Researcher: The target is a MazG nucleotide pyrophosphohydrolase domain protein from Hyphomicrobiales: MSSVRPPSILSNRSEQTLNVLEYEFLAEKAAALGRAGDRVGEALGKLNAHQGNGDERRVLLKAAADAVYAYFIQRELCGLRKHDDAIRDYGIPREVLVRLGAA

The starting binder is a 126-residue nanobody: EVQLVESGGGLVQPGGSLRLSCAASGFTLGNYFMSWVRQAPGKGLEWIGRISIGGYTAYNPSLKSLVTISRDNSKNTLYLQMNSLRAEDTATYYCARSTGAAPILPGLPHPFMSYWGQGTTVTVSS

Computed backbone of the complex, before any changes:
Amino acid sequence: MSSVRPPSILSNRSEQTLNVLEYEFLAEKAAALGRAGDRVGEALGKLNAHQGNGDERRVLLKAAADAVYAYFIQRELCGLRKHDDAIRDYGIPREVLVRLGAA
Amino acid sequence: EVQLVESGGGLVQPGGSLRLSCAASGFTLGNYFMSWVRQAPGKGLEWIGRISIGGYTAYNPSLKSLVTISRDNSKNTLYLQMNSLRAEDTATYYCARSTGAAPILPGLPHPFMSYWGQGTTVTVSS
């Protein structure tokens, strides 16, 4: 795997809480949410880089809408019920937002 | 094959300014959230701030007046501008690729980071 971390990042942290298990659970939850967000960024990146307006772009647009929809559901499961900040921070275009799954 | 290489560190006088660079390779920097983090000698990691995919910045409130994060997507490079430097700003500065839009969930001190650079050292001294 190509993921690289500085060896000292976690070992030099002061004690954050008395309940290490709760911290690890929250961190894994944040990591899972972060991975779903990364899929949004990647799908939007492919859509934005694409040249043309044919069937291939339509596939990329649907993939972006699907990724955003799944990410918003994941956010709501984590208690984040408003998505205005995510729309701004990811630069989600209106054409993607109007295609989010109605079903 | 993701790589982040920081540069621009060195010795600077108190009150001076410095711009750090972080050259990214193996991914398109503008498709990810990017953060700066620092570690002073003998201290823990301190999050400086981040820039979102959409270009919006958020900063550690204690550092907000001293730093500016920017990027140049055509050069695949992240920047940290630091002004009015003090001896306490002596540290190794790292850039990191942050995961998703995960703003800090309650209970976490910083965004989760998936890749880290090797760091560049800034010394603020007469």
């Amino acid at each position: 795997m190509s993921s690289v971390r500085p060896p000292s990042i976690l070992s030099n942290r002061s004690e954050q809480t008395l309940n290490v298990l709760e911290y690890e659970f929250l961190a894994e939850k944040a990591a899972a949410l972060g991975r779903a967000g990364d899929r949004v960024g990647e799908a939007l990146g492919k859509l934005n880089a694409h040249q043309g307006n044919g069937d291939e772009r339509r596939v990329l647009l649907k993939a972006a809408a699907d990724a955003v929809y799944a990410y918003f559901i994941q956010r709501e499961l984590c208690g984040l019920r408003k998505h205005d900040d995510a729309i701004r921070d990811y630069g989600i275009p209106r054409e993607v937002l109007v295609r989010l799954g109605a079903a | 094959e993701v790589q982040l290489v920081e540069s621009g560190g060195g010795l600077v006088q108190p009150g001076g300014s410095l711009r750090l660079s972080c050259a990214a390779s193996g991914f398109t920097l503008g498709n990810y959230f990017m953060s700066w983090v620092r570690q002073a000698p003998g201290k823990g990691l301190e999050w400086i701030g981040r820039i979102s995919i959409g270009g919006y910045t958020a900063y550690n409130p204690s550092l907000k007046s001293l730093v500016t994060i920017s990027r140049d997507n055509s050069k695949n490079t992240l920047y940290l501008q630091m002004n009015s430097l003090r001896a306490e700003d002596t540290a190794t500065y790292y850039c990191a690729r942050s995961t998703g839009a995960a703003p800090i969930l309650p209970g976490l001190p910083h965004p989760f980071m998936s890749y880290w650079g090797q760091g560049t050292t800034v010394t603020v001294s007469s």

Where does it sit?

Modeller: On a largely helical surface. The binder's CDR1 places Tyr32 against target Asp38 and Glu42, and Phe33 against target Asp89 and Tyr90. CDR2 hydrogen-bonds to the backbone of that same Asp89. CDR3 lies along the target helix bearing Leu26, Ala30 and Gly34, while the framework meets the target's N-terminal tail.

The structures and binding changes are all computed, with nothing measured in a lab. Numbering runs sequentially along each chain, without an antibody scheme.

Researcher: Does predicted binding rise after p.Gly54Ala in the binder?

Modeller: Yes, it is predicted to rise sharply, and this mutant becomes the current lead. In CDR2, Ala54 keeps glycine's backbone hydrogen bond to target Asp89 and also rests against that residue. Binder Leu105 gains contact with target Lys29. The added methyl probably fills a small gap and may steady the loop.

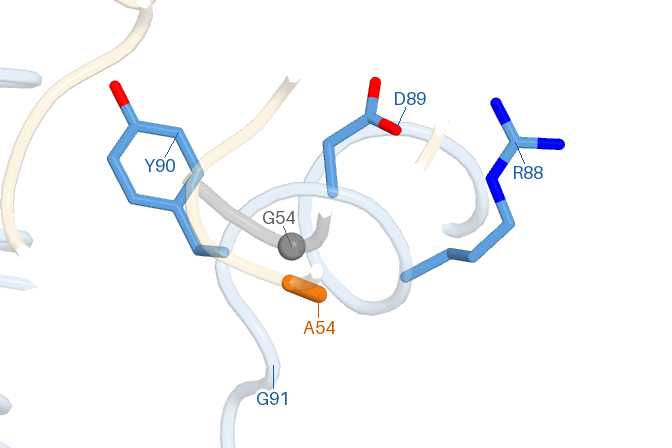
The p.Gly54Ala site, with the old side chain gray, the new one orange, and target Arg88, Asp89, Tyr90 and Gly91 blue. Here and below, any dashes link polar atoms that lie close in one sampled model; the discussion ignores those that don't recur across predictions.

Researcher: How does p.Phe33Glu affect affinity?

Modeller: Modelled affinity decreases, so Phe33 stays. Its ring lies against target Asp89 and Tyr90, whereas glutamate finds no lasting partner. New contacts elsewhere, including a salt bridge from binder Arg97 to target Asp38, do not compensate. Trading a ring for a negative charge beside an aspartate is the likely problem.

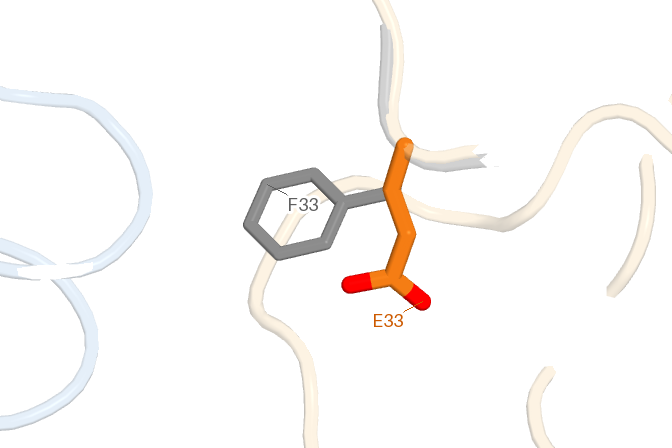
The p.Phe33Glu site, with the old binder laid onto the new pose and no target residue near enough to draw.

Researcher: Is the p.Tyr56Asn mutant a better binder than the current lead?

Modeller: No, they are predicted to be on par, and Tyr56 remains. This CDR2 tyrosine leans on target Arg88. Asparagine instead hydrogen-bonds to target Asp89 as the pose shifts, so one interaction may roughly replace the other.

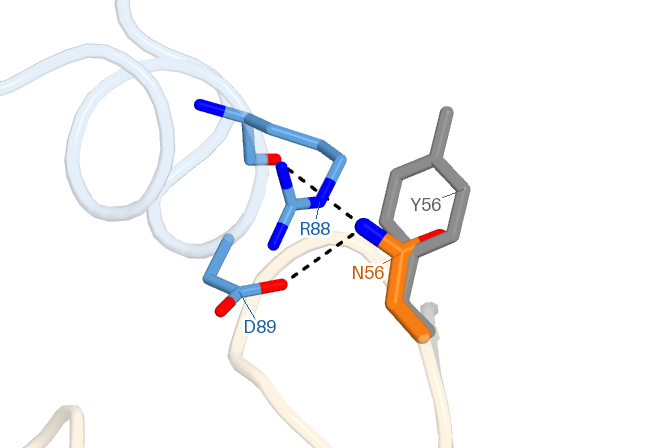
The p.Tyr56Asn site with target Arg88 and Asp89.

Researcher: What would you anticipate from p.Gly100Leu?

Modeller: Essentially no change in predicted binding, so it is not adopted. In the current lead, Gly100 of CDR3 only grazes target Tyr71 and Tyr90. Leucine settles against target Ala86 and Tyr90, suggesting that there is room for a side chain but little reward for hydrophobic bulk alone.

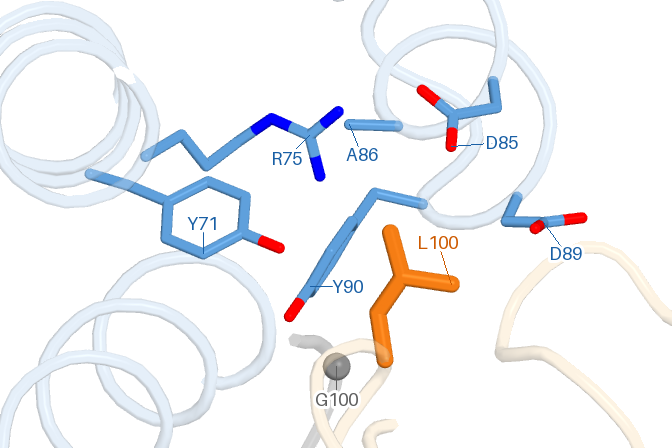
The p.Gly100Leu site with target Tyr71, Arg75, Ala86 and Tyr90, the old binder overlaid on the new pose.

Researcher: What consequence does p.Pro109Lys have for binding?

Modeller: None is predicted, and the current lead stands. Pro109 in CDR3 just brushes target Tyr23, and lysine holds no steady contact, although binder Tyr115 picks up target Met1. Neither side chain at 109 seems to contribute much.

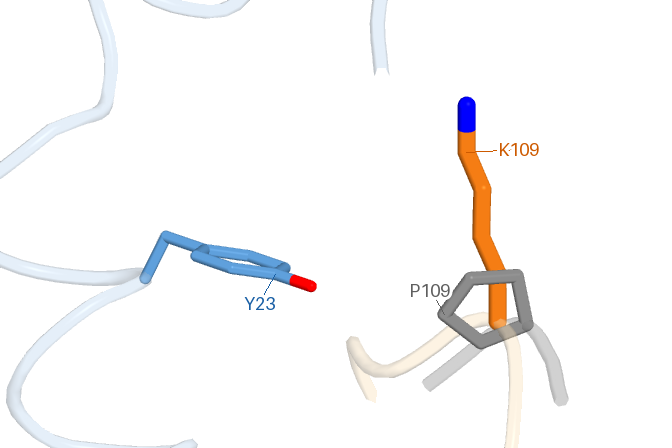
The p.Pro109Lys site with target Tyr23.

Researcher: Should p.Tyr56Glu go into affinity maturation?

Modeller: No, it is predicted to undermine binding. Glutamate touches target Arg88, as tyrosine does, but forms no salt bridge with it. Since neutral asparagine is tolerated here, losing the ring is an unlikely explanation. A negative charge near target Asp89 is more plausible.

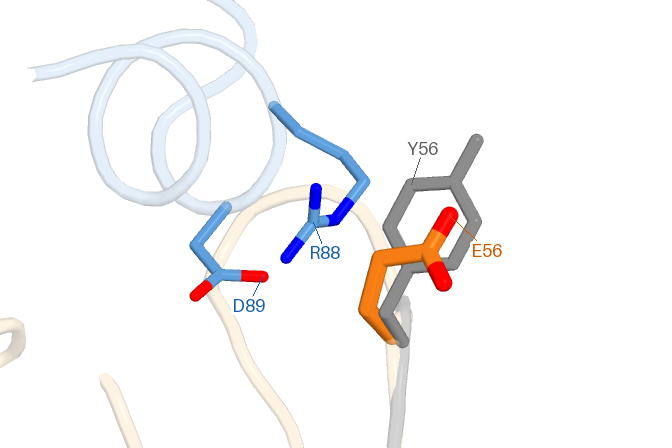
The p.Tyr56Glu site with target Arg88 and Asp89, the old binder overlaid on the new pose.

Researcher: Does binding rise after p.Ala54Phe?

Modeller: No, predicted binding falls steeply, so Ala54 stays. Alanine fits against target Asp89 while their backbones hydrogen-bond. The mutant has no reliable pose from which to read contacts. With alanine favored over both glycine and phenylalanine, I infer a space that suits a methyl but cannot take a ring.

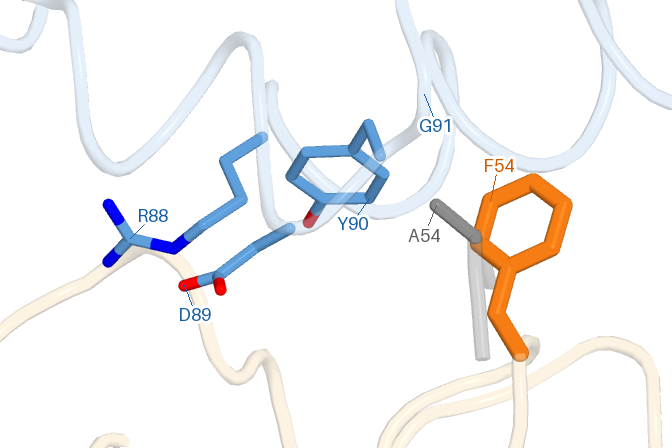
The p.Ala54Phe site with target Arg88, Asp89, Tyr90 and Gly91.

Researcher: What is the effect on affinity of p.Tyr32Gly together with p.Phe33Leu?

Modeller: Computed affinity decreases greatly, and neither is kept. In the current lead, these CDR1 rings cover target Asp38, Glu42, Asp89 and Tyr90. Without them, the binder cannot be placed with confidence. Lost aromatic packing is a reasonable explanation, but the cost cannot be divided between the mutations.

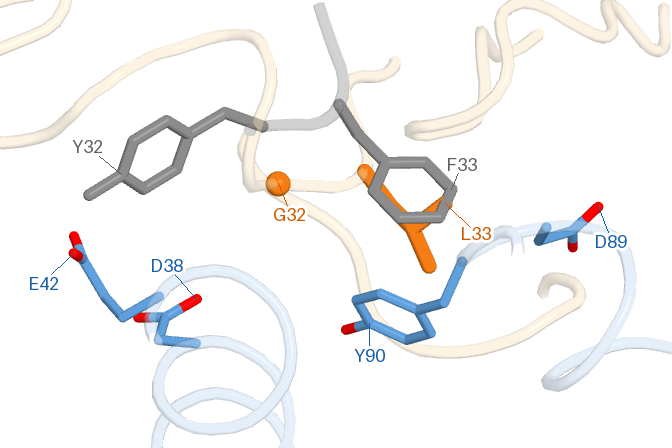
The p.Tyr32Gly and p.Phe33Leu sites with target Asp38, Glu42, Asp89 and Tyr90.

Researcher: Does p.Ser52Ile make a better binder than the current lead?

Modeller: No, it is predicted to make a far poorer one, so Ser52 stays. This CDR2 serine nestles against target Asp89 and hydrogen-bonds to its backbone. Isoleucine yields no trustworthy pose. It lacks the hydroxyl and adds branched bulk, either of which could spoil such a close approach.

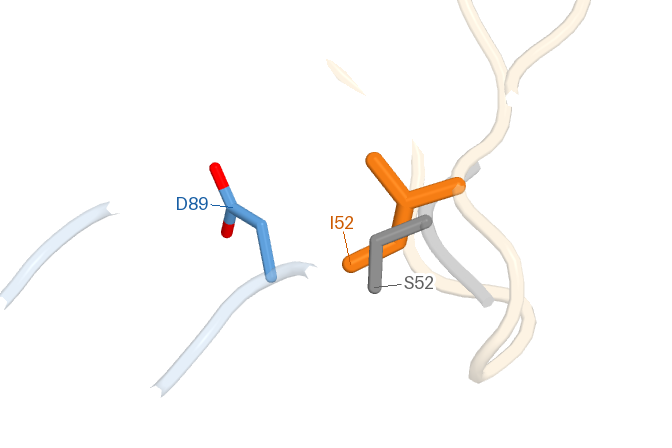
The p.Ser52Ile site with target Asp89.

Researcher: What outcome would you expect from p.Ile104Tyr?

Modeller: Essentially no change in modelled binding, and Ile104 is retained. This CDR3 isoleucine touches target Leu33, while tyrosine has no stable partner. Binder Phe112 also loses target Ala31. In the framework, however, Tyr94 meets target Pro7 and Trp116 forms a backbone hydrogen bond with target Ser3, so gains and losses may cancel.

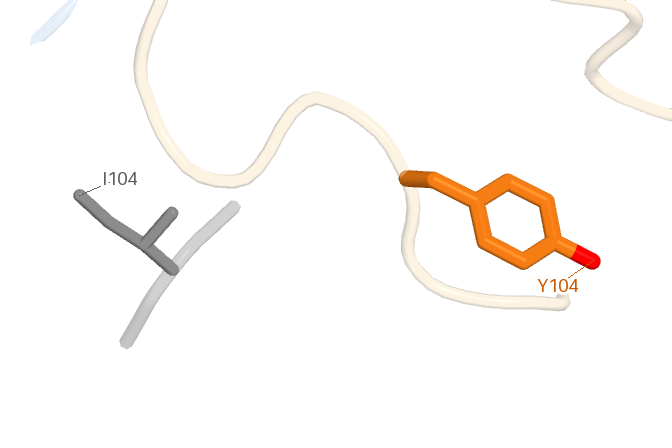
The p.Ile104Tyr site, with the old binder overlaid on the new pose and no target residue within drawing range.

Researcher: What does p.Tyr32Leu do to binding?

Modeller: Predicted binding becomes much weaker, so the current lead stands. Binder Tyr32 lies across target Asp38 and Glu42 and hydrogen-bonds to the latter. Leucine only skims Asp38, and the pose shifts, with binder Leu105 reaching target Leu80. A shorter, purely hydrophobic side chain seems ill suited to this acidic patch.

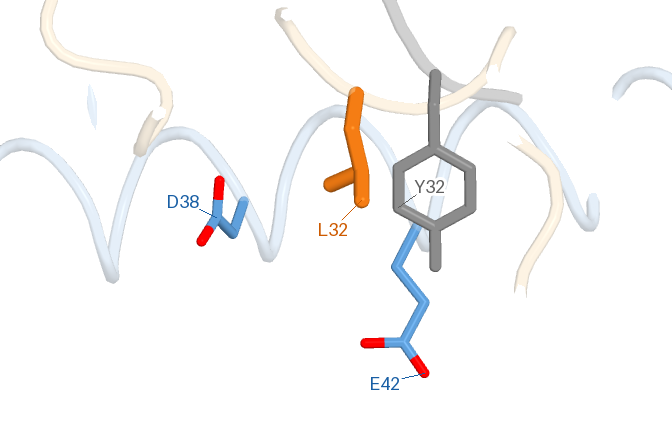
The p.Tyr32Leu site with target Asp38 and Glu42.

Researcher: Does p.Tyr32Lys belong in affinity maturation?

Modeller: No, it is expected to weaken binding. Lysine makes a salt bridge with target Glu42 but gives up tyrosine's packing against that residue and target Asp38. Complementary charge apparently cannot replace a broad ring tipped with a hydroxyl.

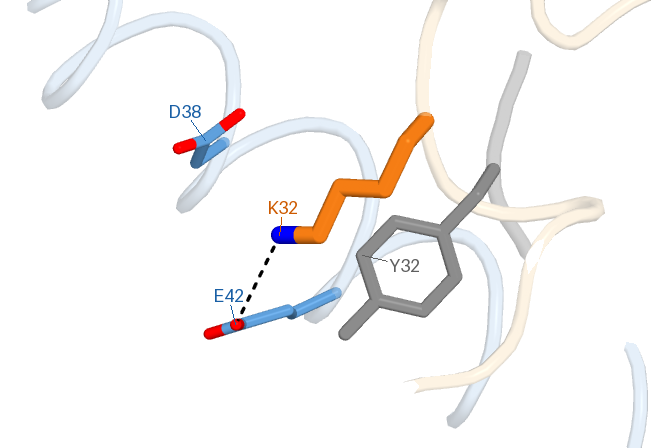
The p.Tyr32Lys site with target Asp38 and Glu42.

Researcher: Does binding rise after p.Gly107Ser?

Modeller: No, it stays flat in the prediction, and Gly107 remains. As the pose shifts, this CDR3 position swaps a glancing contact with target Leu26 for one with target Ser14. Binder Leu105 and Leu108 lose target Lys29 and Leu26 respectively, which suggests those contacts are dispensable.

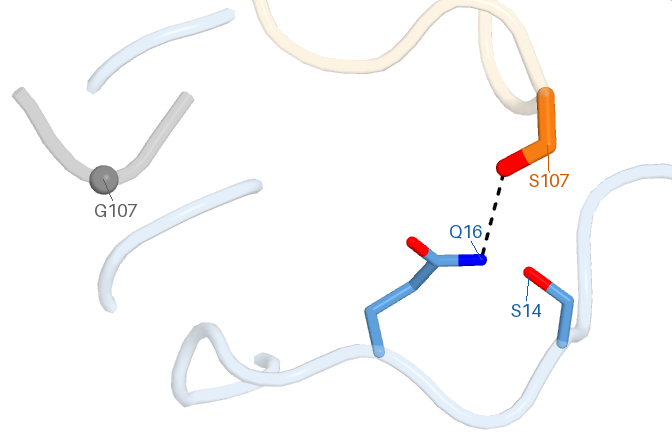
The p.Gly107Ser site with target Ser14 and Gln16, the old binder overlaid on the new pose.

Researcher: How do p.Gly100Glu and p.Pro111Ile together affect affinity?

Modeller: Predicted affinity increases, and this double CDR3 mutant becomes the current lead. Where glycine hardly reaches the target, Glu100 forms a salt bridge with target Arg75, hydrogen-bonds to target Tyr71, and lies against target Ala86, bonding to its backbone. Ile111 meets target Ala30, whereas proline has no steady contact.

The pose shifts, with binder Arg97 pairing with target Asp38 and binder Leu105 and Leu108 losing some helix contacts. Glu100 also sits near the like charge of target Asp89, a cost its polar partners may offset. Either mutation, or both, could account for the gain.

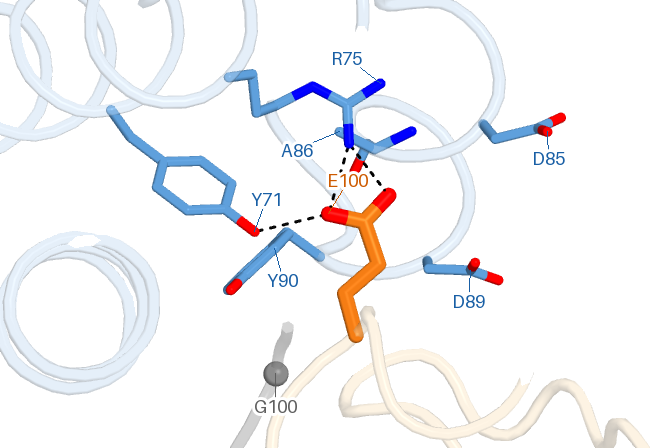
The p.Gly100Glu site with target Tyr71, Arg75, Ala86 and Asp89.

Researcher: Is the p.Asn31Phe mutant a better binder than the current lead?

Modeller: No, they are computed to be level, so Asn31 stays. This CDR1 asparagine lightly touches target Gly41, Glu42 and Gly45. Phenylalanine rests on Gly45 in a shifted pose, but covering that spot appears to add little.

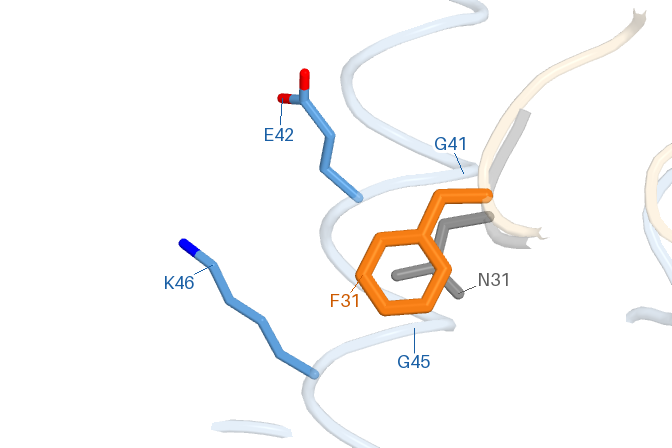
The p.Asn31Phe site with target Gly41, Glu42, Gly45 and Lys46.

Researcher: What would you anticipate from p.Ala54Gly with p.His110Arg?

Modeller: A large decline in predicted binding, so neither is carried forward. Gly54 keeps the backbone hydrogen bond to target Asp89 but loses alanine's packing. In CDR3, His110 grazes target Tyr23, and arginine adds only faint contacts with target Ile9, Leu10 and Glu15. The pose shifts, and binder Glu100 no longer rests on target Ala86. The earlier glycine and alanine comparison points toward the missing methyl, though arginine may also contribute.

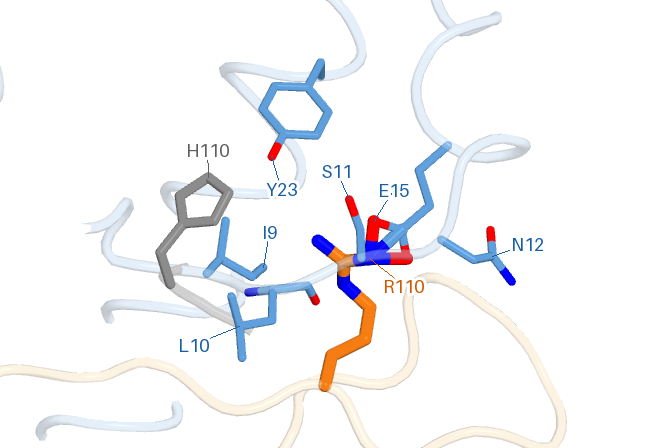
The p.His110Arg site with target Ile9, Leu10, Glu15 and Tyr23, the old binder overlaid on the new pose.

Researcher: What consequence does p.Ile53Pro have for binding?

Modeller: Modelled binding becomes stronger, making this the current lead. In CDR2, proline keeps isoleucine's contact with target Tyr90 but loses the backbone hydrogen bond to target Asp89. In the shifted pose, binder Asn31, Tyr94 and Glu100 gain packing against target Gly41, Pro7 and Arg75 respectively. Binder Arg50 loses its salt bridge to target Asp89, and Glu100 its packing with target Ala86. The contacts alone do not clearly explain the gain, though proline may hold the loop in a favorable shape.

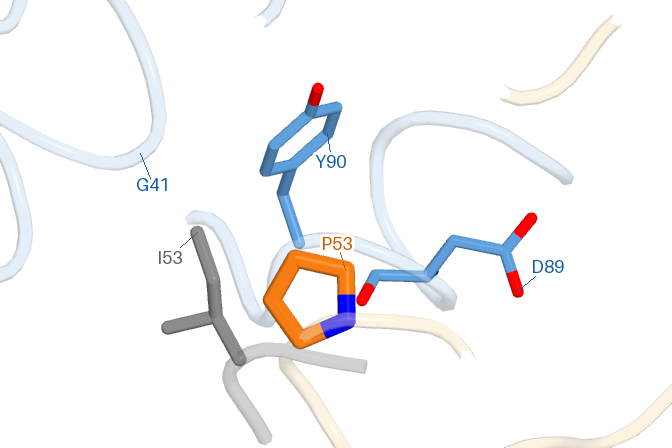
The p.Ile53Pro site with target Gly41, Asp89 and Tyr90.

Researcher: Should p.Gly107Tyr go into affinity maturation?

Modeller: It is optional, since predicted binding seems unaffected, and the current lead keeps glycine. Binder Gly107 now hydrogen-bonds through its backbone to target Ser14, which tyrosine merely brushes. As with serine, the side chain here seems to matter little.

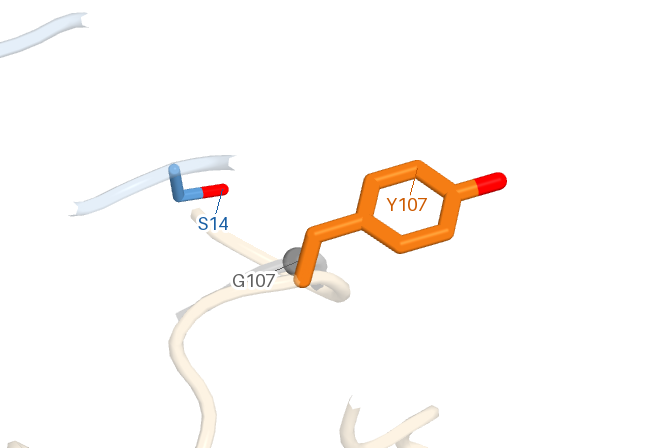
The p.Gly107Tyr site with target Ser14.

Researcher: Does binding rise with p.Tyr32Lys on the current lead?

Modeller: No, it is predicted to fall sharply, and Tyr32 stays. This time lysine both lies against target Asp38 and forms a salt bridge with target Glu42. Tyrosine packs against both and hydrogen-bonds to Glu42. Its advantage in both backgrounds suggests that shape counts for more than charge here.

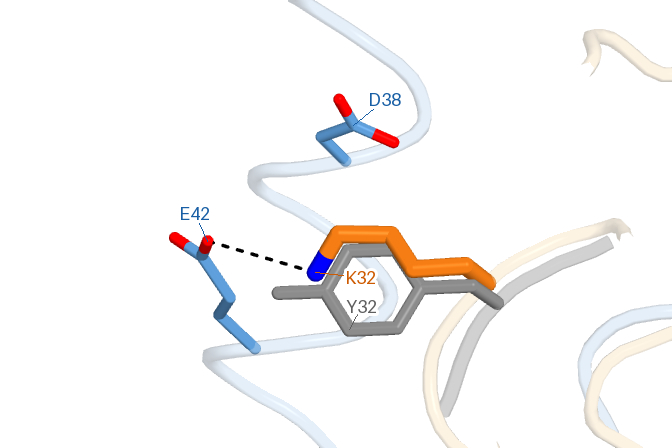
The p.Tyr32Lys site with target Asp38 and Glu42.

Researcher: Which design comes out best overall?

Modeller: The one carrying p.Ile53Pro, p.Gly54Ala, p.Gly100Glu and p.Pro111Ile. It has a confidently modelled interface and is predicted to bind far better than the starting nanobody. Its sequence is: EVQLVESGGGLVQPGGSLRLSCAASGFTLGNYFMSWVRQAPGKGLEWIGRISPAGYTAYNPSLKSLVTISRDNSKNTLYLQMNSLRAEDTATYYCARSTEAAPILPGLPHIFMSYWGQGTTVTVSS

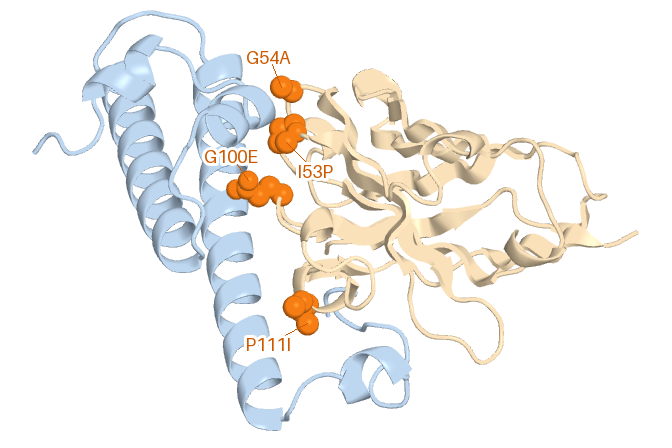
The whole final complex, with the target pale blue, the binder pale orange, and side chains that differ from the start as orange spheres.

Researcher: What does this target want from a binder?

Modeller: The predictions favor a close fit around target Asp89 and Tyr90. On the binder, that means an aromatic Phe33, a small hydrogen-bonding Ser52, proline at 53 and just a methyl at 54. They also favor binder Tyr32 across target Asp38 and Glu42, even over a lysine that forms a salt bridge.

In CDR3, they favor Glu100 and Ile111, assessed only as a pair. In the final model, the glutamate engages target Tyr71 and Arg75, while the hydrophobic isoleucine covers target Tyr23, Leu26, Ala27 and Ala30. The substitutions at binder positions 31, 104, 107 and 109 make little predicted difference.

The predictions argue against replacing binder Tyr32, adding bulk at 52 or 54, or returning 54 to glycine. They also disfavor glutamate at 33 or 56, where it finds no salt bridge to offset its charge on this acidic face of the target.